The target is a heterokaryon incompatibility domain-containing protein from Cercospora, possibly a single domain of it.

Target sequence: MLFQYAQLGSDAIRLIRFHARTTSNELHVTLEHQARYWEPDVRYFALSCQPAGQDVDRQGVILNGRTRMIDFNAWSALADAAKTSKENDRYWLNALCVNQQDKTEVMEQHRQLRQIYAGAEKVILRLHSHNDAQASGDLANKAQAYIDQAADGEALLQSKKLIVVLDEQERELDANDLKDVSRAIRESL

Starting binder sequence: SLTEEQKDLITSILMNIYIAAQFGDVKRVNELEKMYNVEKPKMSDKARRHFNGFVARLKEEAKANA

Folding the sequences together gives this model.
């Protein structure tokens, strides 16, 4: 069966769920089309992560039986979700749920980001520590990626629950506090 | 004065210290402080005094959250 993105309706999103074959090293996901985040029976978690640097190799996910290469940090967020995923859990992840080759769809989904995060049961924001960085570029990439997520901070404010993950630990943090601290730091430089 | 890229970098370092402190990760705060110390000479005297205090408070907060 060949995978192709079906046309996505206005105000619709795609969701993924883990296939039973998924292991810690080989992620198998099924793509579901045409979910409506405002419908009361639609339940999903949103995964948000910083982009990896361009010098970090992309990783494969088996999407509907076909390999898709995604950003390493997106892959890592998905791998973490797989560890605790239950049969009916569904996920939104920009790298897989949005057809990145369709620029109109990318723009339309970006305009809906607030609604996508608000519709999620929780948003899981994965931040990457600097514990493996060897180049100054890694720190600059983290700064740029964090600022990009802070620019999307109003979308994060719409989440019902914000879980921040740092390495192997997670905590529920207040999205308003993160945005306010970042702004206060920037203004004092 | 600092460029926008320098501000982005310093903001990222300090935000990472803040988040690590919320997790009580004292070791990571100390590691990230080393990165802050590399950038610190580029800042004004006023900013350095302000953020030295900020980092010191975050180190104490990390211990409290540990």
């Amino acid at each position: 069966m060949l995978f192709q993105y079906a046309q996505l309706g206005s105000d619709a999103i795609r969701l993924i769920r883990f296939h039973a074959r998924t292991t810690s090293n080989e992620l198998h996901v099924t793509l579901e089309h045409q979910a409506r985040y405002w419908e009361p029976d639609v339940r999903y978690f949103a995964l948000s992560c910083q982009p990896a640097g361009q010098d970090v190799d992309r990783q494969g996910v088996i999407l509907n039986g076909r390999t898709r290469m995604i950003d390493f940090n997106a892959w890592s967020a998905l791998a973490d979700a797989a560890k605790t995923s239950k049969e009916n859990d569904r996920y939104w992840l920009n790298a897989l749920c949005v057809n990145q080759q369709d620029k109109t769809e990318v723009m339309e989904q970006h305009r809906q980001l607030r609604q996508i995060y608000a519709g999620a049961e929780k948003v899981i924001l994965r931040l990457h520590s600097h514990n493996d960085a060897q180049a100054s570029g890694d720190l600059a990439n983290k700064a740029q990626a964090y600022i990009d997520q802070a620019a999307d901070g109003e979308a994060l404010l719409q989440s019902k629950k914000l879980i921040v993950v740092l390495d192997e630990q997670e905590r529920e943090l207040d999205a308003n506090d993160l945005k306010d601290v970042s702004r206060a730091i920037r203004e004092s430089l | 004065s600092l460029t926008e890229e320098q501000k982005d970098l310093i903001t990222s370092i300090l935000m990472n210290i803040y988040i690590a402190a919320q997790f009580g990760d004292v070791k990571r705060v100390n590691e990230l402080e080393k990165m802050y110390n590399v950038e610190k000479p580029k800042m004004s005297d006023k900013a350095r005094r302000h953020f030295n205090g900020f980092v010191a408070r975050l180190k104490e907060e990390a211990k409290a959250n540990a």

All structures and outcomes here are computed predictions, and none has been confirmed by experiment.

## Variant 1

Q: What happens when the starting binder, our first incumbent, takes arginine in place of Phe23, serine in place of Lys27 and leucine in place of Phe51?

A: This is expected to reduce affinity sharply, and no reliable complex is modelled. Phe23 normally rests against the target's Val164, Leu166, Gln169, Glu170 and Arg171, and Phe51 against its Ile185, Ser188 and Leu189. Lys27 has no steady partner. Losing either ring could be responsible.

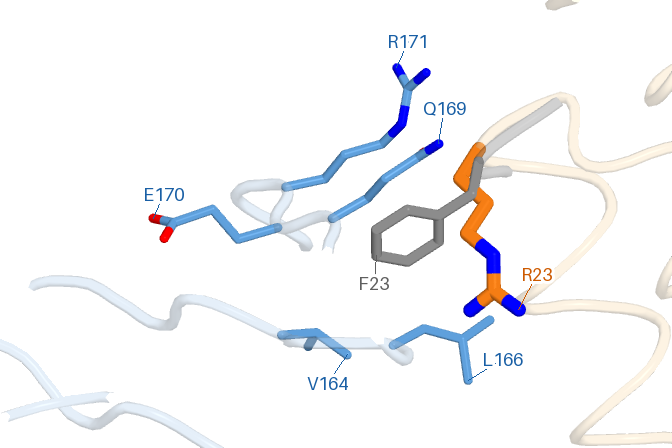
Arginine in place of Phe23, overlaid on the incumbent's pose near target Val164, Leu166 and Arg171, with the old side chain gray, the new one orange and the target blue. In every panel, a dashed line is a polar contact in that particular model; a bond that most other predictions lack is treated as absent in the text.

## Variant 2

Q: How does the binder fare with glutamine in place of Met15, tryptophan in place of Phe54 and tyrosine in place of Asn65?

A: The predicted effect is strongly negative, leaving the placement uncertain. Met15 lies along a target helix at Leu178, Val181, Ser182 and Ile185, a mostly nonpolar surface that may suit glutamine poorly. Tryptophan could also crowd target Ile185, while Asn65 only grazes target Arg171.

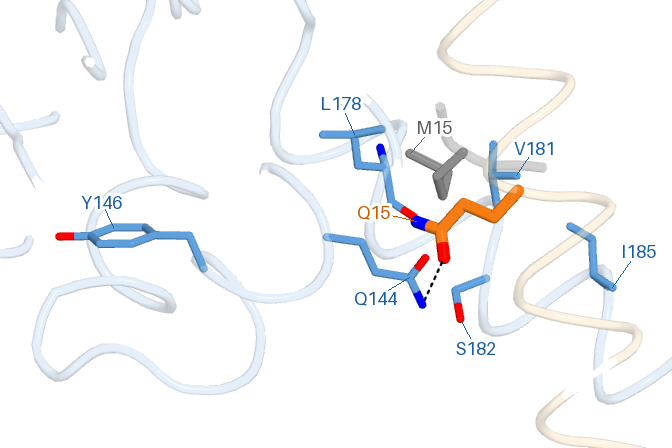
Glutamine in place of Met15, with target Leu178, Val181, Ser182 and Ile185.

## Variant 3

Q: What about aspartate in place of Gln6, lysine in place of Gln22 and arginine in place of Phe23?

A: These are predicted to be very damaging, and the binder finds no dependable position. Gln6 has no regular contact, but Gln22 and Phe23 both form backbone hydrogen bonds with target Arg171. New positive charges beside that arginine may be repelled.

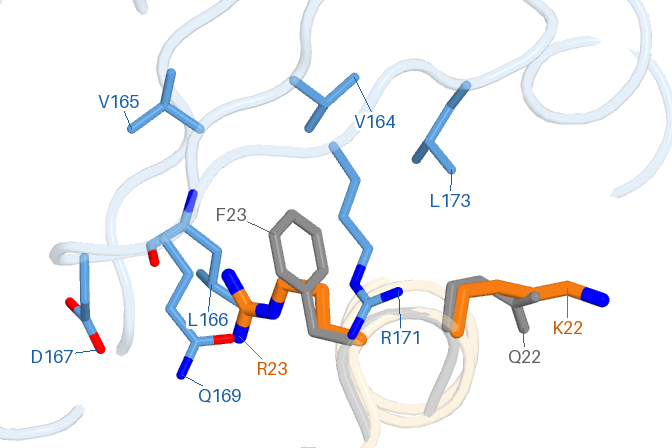
Arginine in place of Phe23 and lysine in place of Gln22, overlaid on the incumbent's pose near target Leu166, Arg171 and Leu173.

## Variant 4

Q: What follows from leucine in place of Met15 and methionine in place of Tyr18, both in the first helix?

A: The pair is expected to hurt badly, with no trustworthy docking. Both original residues cover target Leu178 and Val181. The replacements are nonpolar too, which suggests that shape matters here as well as greasiness.

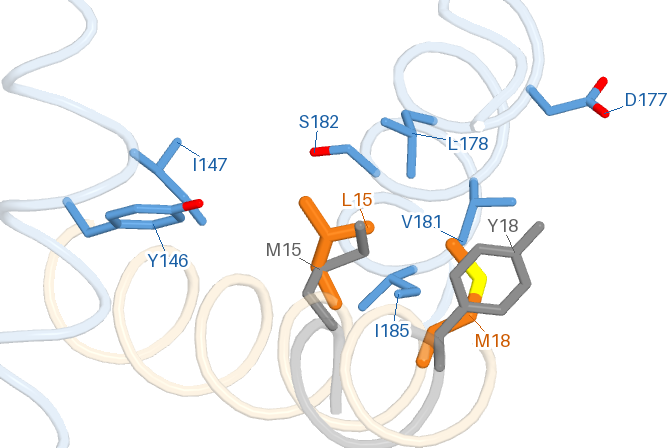
Leucine in place of Met15 and methionine in place of Tyr18, with target Leu178, Val181 and Ile185.

## Variant 5

Q: Suppose the binder has leucine in place of Tyr18, arginine in place of Gln22 and lysine in place of Met35?

A: The combination is predicted to be harmful, and the binder shifts. Leu18 still meets target Leu178 and Val181. Arg22 trades contacts with target Arg171 and Leu173 for a salt bridge to Asp177, while Lys35 loses methionine's contact with target Leu139. The binder's Phe23 leaves target Leu166 and picks up Leu139. The new salt bridge apparently cannot offset these changes.

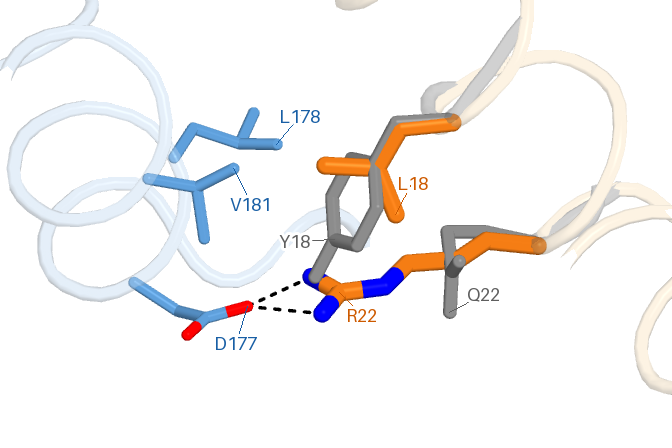
Leucine in place of Tyr18 and arginine in place of Gln22 near target Asp177, Leu178 and Val181, with the incumbent overlaid on the new pose.

## Variant 6

Q: What comes of asparagine in place of Lys7, glutamine in place of Ala20 and isoleucine in place of Arg28?

A: A large loss of affinity is predicted, without a credible binding arrangement. Lys7 leans on target Arg186 and Leu189. Arg28 hydrogen-bonds to target Ser129 and forms a salt bridge with Asp167, neither of which isoleucine's side chain can do. Ala20 has no steady target contact, though a larger residue might disturb the binder's fold.

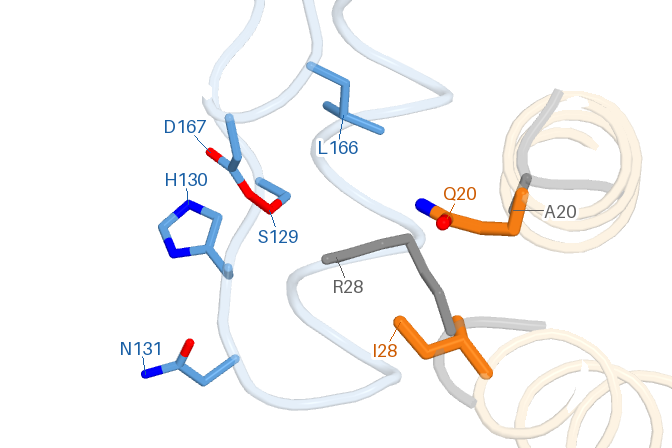
Isoleucine in place of Arg28 and glutamine in place of Ala20, with target Ser129, Leu166 and Asp167.

## Variant 7

Q: How do methionine in place of Phe23 and glutamine in place of Met35 compare with the incumbent?

A: Their predicted effect is negative. The binder moves, and Met23 keeps the backbone hydrogen bond to target Arg171 and reaches Leu139, but leaves Val164, Leu166, Gln169 and Glu170. Gln35 gives up target Leu139. A flexible chain seems an incomplete substitute for the ring, though either replacement may contribute.

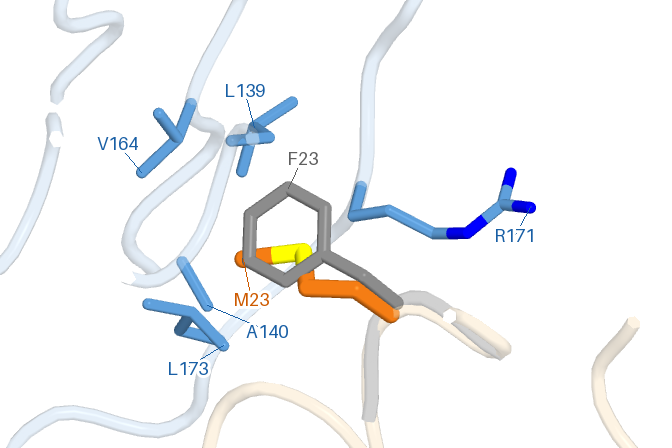
Methionine in place of Phe23 near target Leu139, Val164 and Arg171, with the incumbent overlaid on the new pose.

## Variant 8

Q: What if the first helix carries asparagine in place of Asp8, glutamate in place of Thr11 and glutamate in place of Phe23?

A: This is expected to hurt severely, and the complex is unresolved. Asn8 lacks the charge for Asp8's salt bridge to target Arg186. The glutamates bring charge where Thr11 touches target Ile185 and Phe23 covers target Val164 and Leu166, and burying a charge is usually costly.

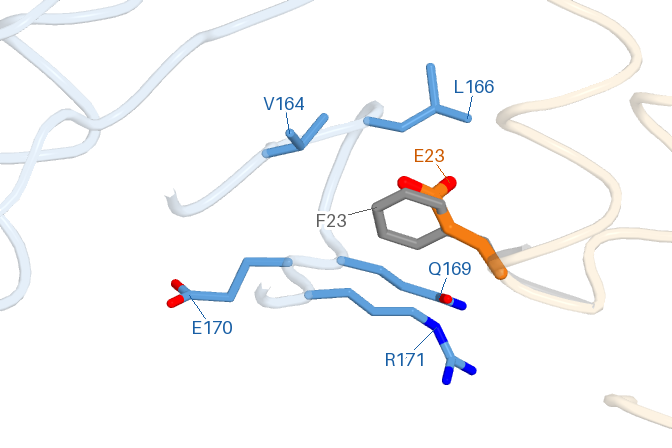
Glutamate in place of Phe23, overlaid on the incumbent's pose near target Val164, Leu166 and Arg171.

## Variant 9

Q: What is the effect of tyrosine in place of Phe23, phenylalanine in place of Leu32 and aspartate in place of Phe51?

A: The set is predicted to be highly damaging, with no convincing placement. Tyrosine adds only a hydroxyl, but cannot be judged separately here. Aspartate puts a charge where Phe51 meets target Ile185 and Leu189, a plausible cause. Leu32 has no consistent target partner.

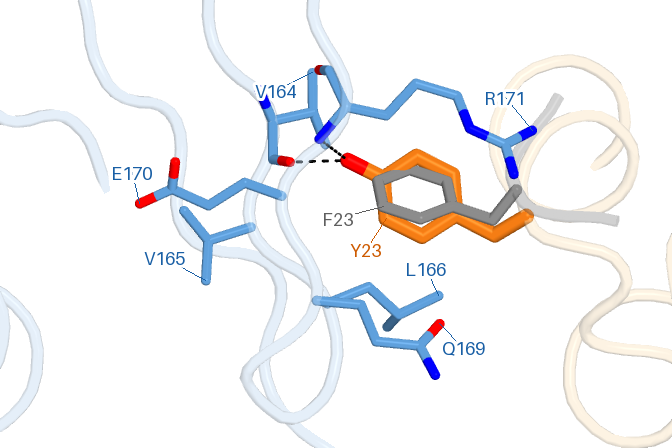
Tyrosine in place of Phe23, with target Val164, Leu166 and Arg171.

## Variant 10

Q: Where do serine in place of Phe23 and leucine in place of Phe54 leave the design?

A: They are expected to reduce affinity greatly, and no firm binding mode emerges. Serine is too small to span target Val164, Leu166 and their neighbours, and leucine offers target Ile185 less surface than Phe54 does. Both sites may be left underfilled.

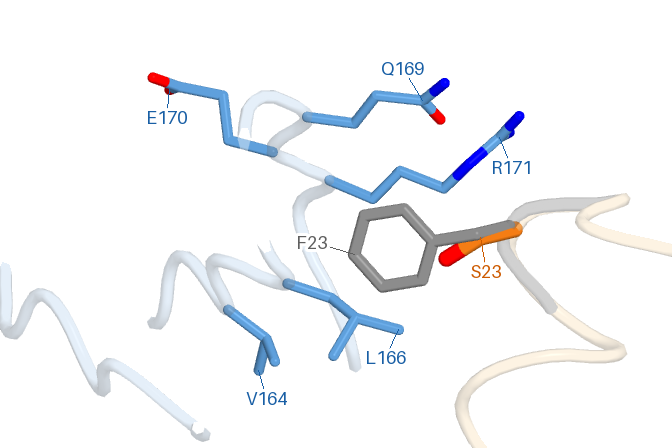
Serine in place of Phe23, overlaid on the incumbent's pose near target Val164, Leu166 and Arg171.

## Variant 11

Q: What results from isoleucine in place of Leu9, leucine in place of Met15 and methionine in place of Phe23?

A: The variant is expected to reduce affinity. Ile9 loses a faint contact with target Ala143. Leu15 keeps target Val181 and Ser182 but drops Leu178 and Ile185, and Met23 retains only target Val164 and Leu166. The binder's Tyr18 gains a hydrogen bond to target Asp177, but Lys7 leaves target Arg186. Thinner packing is the likely cost.

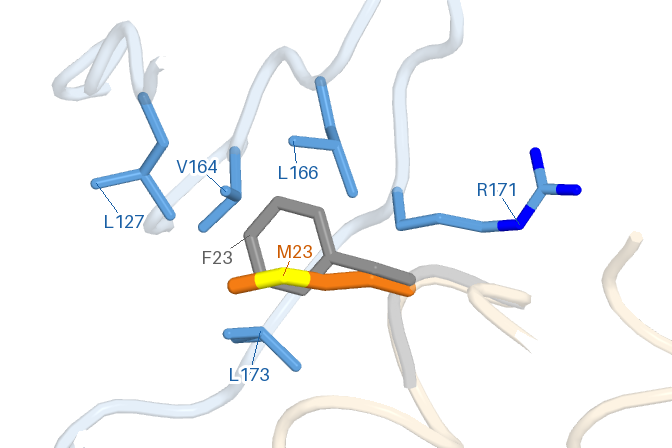
Methionine in place of Phe23 near target Val164, Leu166 and Arg171, with the incumbent overlaid on the new pose.

## Variant 12

Q: How does the design respond to aspartate in place of Met15 and tyrosine in place of Phe51?

A: The predicted effect is heavily negative, and the docking is unreliable. Aspartate is short and charged, probably a poor match for target Leu178, Val181 and Ile185. Tyrosine adds a hydroxyl near target Ser188 and Leu189, with an unknown share in the result.

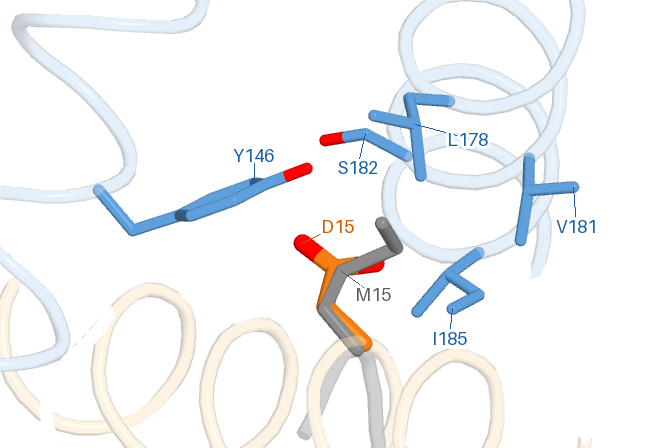
Aspartate in place of Met15, overlaid on the incumbent's pose near target Leu178, Val181 and Ile185.

## Variant 13

Q: And histidine in place of Leu14 together with methionine in place of Tyr18?

A: These are predicted to be very harmful, yielding no well-defined complex. Histidine brings polarity to Leu14's contact with target Ile185, and methionine removes the ring lying on target Leu178 and Val181. Either could loosen the fit between the helices.

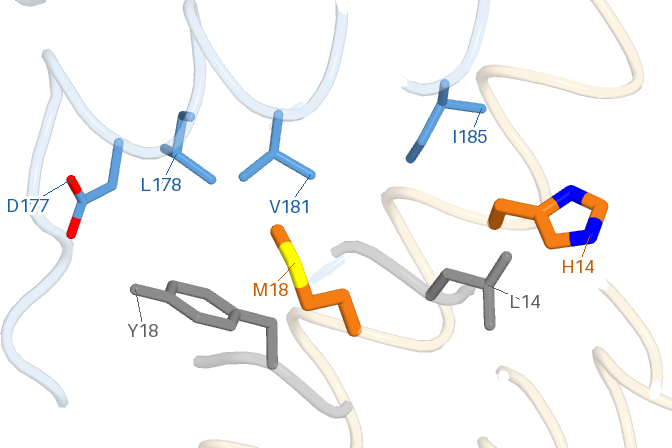
Methionine in place of Tyr18 and histidine in place of Leu14, with target Leu178, Val181 and Ile185.

## Variant 14

Q: What happens with arginine in place of Glu4 and isoleucine in place of Phe51?

A: The pair is predicted to be advantageous, and this variant becomes the incumbent. The replaced positions do not explain why: Arg4 loses Glu4's salt bridge and backbone hydrogen bond to target Arg186, and Ile51 only brushes target Ser188 and Leu189.

Elsewhere, the binder's Thr11 meets target Arg186 as Lys7 leaves it, Ile19 reaches target Leu173, and His50 hydrogen-bonds to target Ser188. These adjustments may supply the gain, but neither replacement can be credited alone.

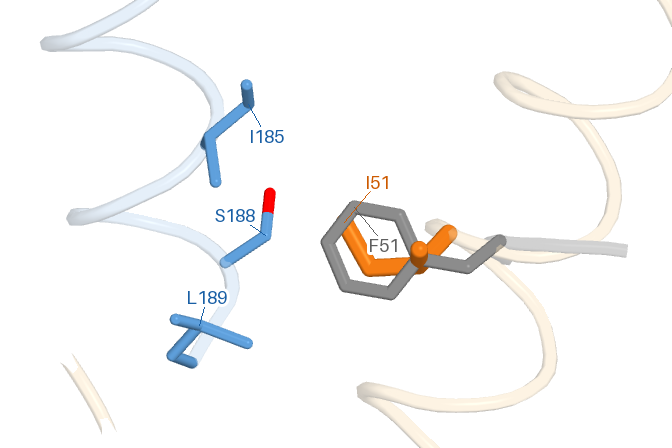
Isoleucine in place of Phe51, with target Ile185, Ser188 and Leu189.

## Variant 15

Q: With Arg4 and Ile51 carried forward, what do phenylalanine in place of Leu9 and methionine in place of Phe23 do?

A: They are expected to hurt considerably, leaving the binder's position in doubt. Leu9 skims target Leu139, Lys142 and Ala143, where a ring might not fit. Methionine again removes the aromatic surface facing target Val164 and Leu166.

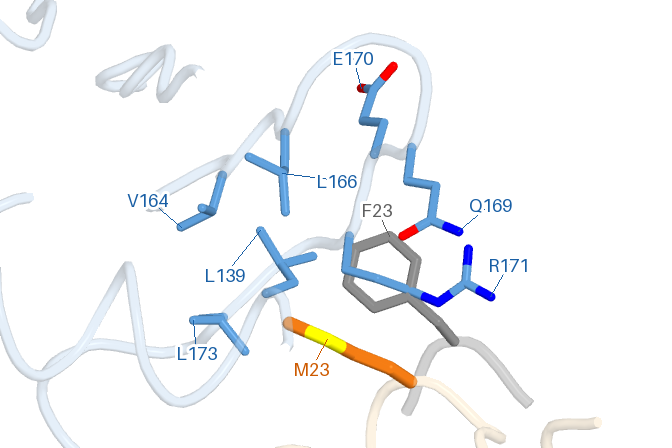
Methionine in place of Phe23, with target Val164, Leu166 and Arg171.

## Variant 16

Q: What about asparagine in place of Leu9, isoleucine in place of Phe23 and glycine in place of Ala47?

A: The predicted effect is strongly negative, with no dependable complex. Leu9 and Ala47 touch the target only lightly, so suspicion falls on branched isoleucine failing to cover Phe23's broad site. Glycine could also destabilize the binder's third helix.

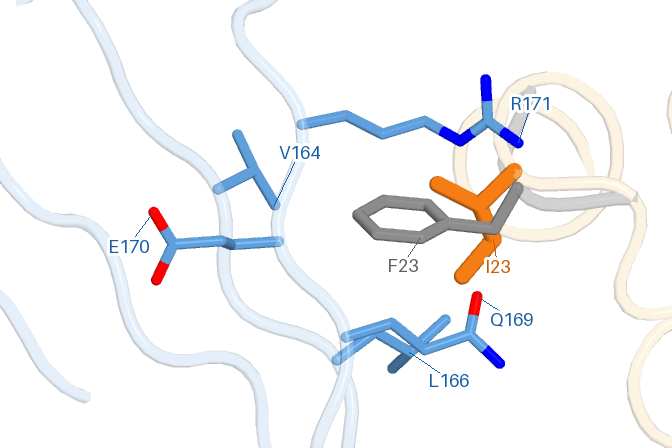
Isoleucine in place of Phe23, overlaid on the incumbent's pose near target Val164, Leu166 and Arg171.

## Variant 17

Q: How does the binder do with isoleucine in place of Met15 and lysine in place of Phe23?

A: This is expected to reduce affinity steeply, and no clear docking is found. In the incumbent, Met15 reaches target Tyr146 as well as Leu178, Val181, Ser182 and Ile185, a span that shorter isoleucine may not match. Lysine brings positive charge near target Arg171.

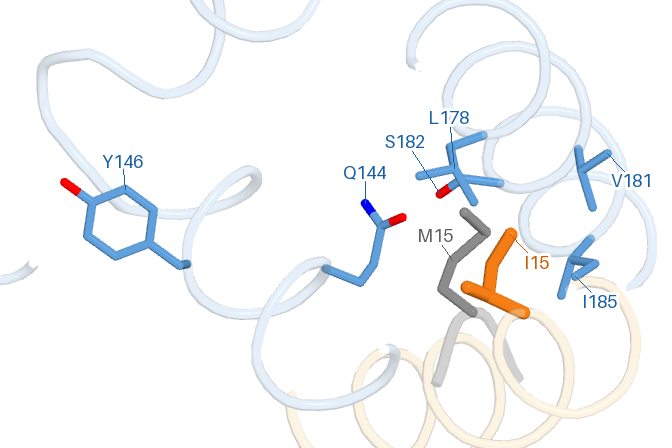
Isoleucine in place of Met15, with target Tyr146, Leu178, Val181 and Ile185.

## Variant 18

Q: What follows from isoleucine in place of Lys7, aspartate in place of Gln22 and asparagine in place of Glu31?

A: These are expected to enhance affinity greatly, and all are kept. Ile7 maintains the contact with target Leu189, now with a wholly nonpolar side chain. Asp22 loses the backbone hydrogen bond and only grazes target Arg171 and Leu173, though its charge may suit the arginine. Asn31 lightly touches target Asp132, and removing glutamate may ease repulsion there.

The binder's Leu9 now settles against target Ala143 and Ile147, and Ser12 hydrogen-bonds to the backbone of target Tyr146. Meanwhile Ile19 leaves target Leu178, and Arg28 loses its salt bridge to target Asp167. Closer engagement of the Tyr146 helix may explain the gain, which cannot be assigned to any single replacement.

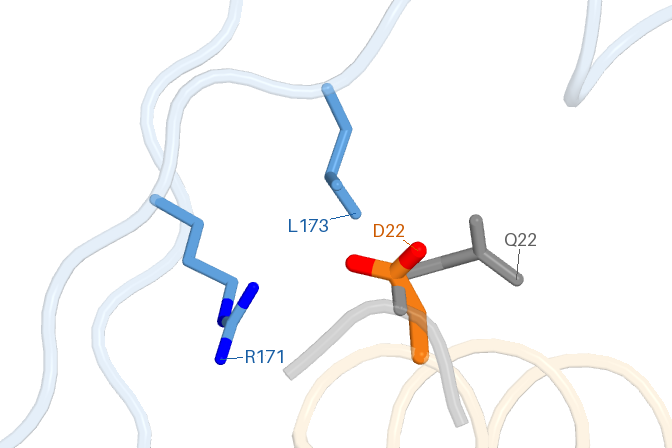
Aspartate in place of Gln22, with target Arg171 and Leu173.

## What the target wants

Variant 18 is the best design overall. It carries Arg4, Ile7, Asp22, Asn31 and Ile51, has a confidently modelled interface, and is predicted to bind far better than the starting binder.

Final sequence: SLTREQIDLITSILMNIYIAADFGDVKRVNNLEKMYNVEKPKMSDKARRHINGFVARLKEEAKANA

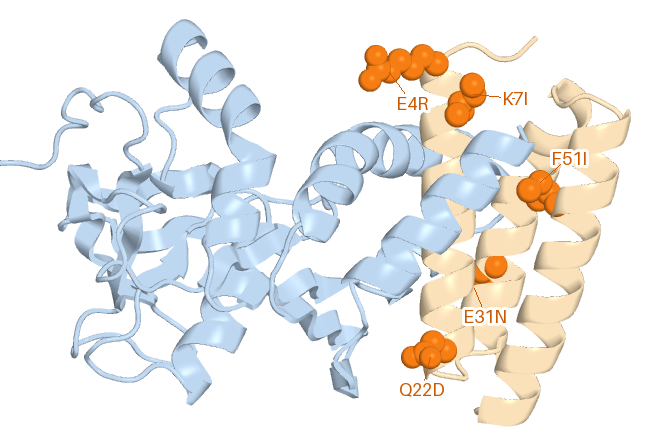
The final complex, with the target pale blue, the binder pale orange and side chains that differ from the start as orange spheres.

The predictions favor a largely nonpolar face against target Leu178, Val181, Ile185 and Leu189, supplied by the binder's Ile7, Ile10, Thr11, Leu14, Met15, Tyr18 and Phe54. They favor long, unbranched methionine at binder position 15 and aromatic rings at 18 and 54, with phenylalanine at 23 against target Val164, Leu166 and Arg171. Every variant altering these positions fares worse, although none changes one alone. Position 51 can do without its ring.

The preferred design also covers target Ala143, Tyr146 and Ile147 with nonpolar Leu9, Leu32 and Met35. Polar partners complete the fit: binder Asp8 with target Arg186, Ser12 and Asn16 with target Gln149, Arg28 with target Asp132, and His50 with target Ser188.

The predictions discourage charged or small polar residues on the nonpolar patches, added positive charge beside target Arg171, and assuming that one hydrophobic side chain can stand in for another.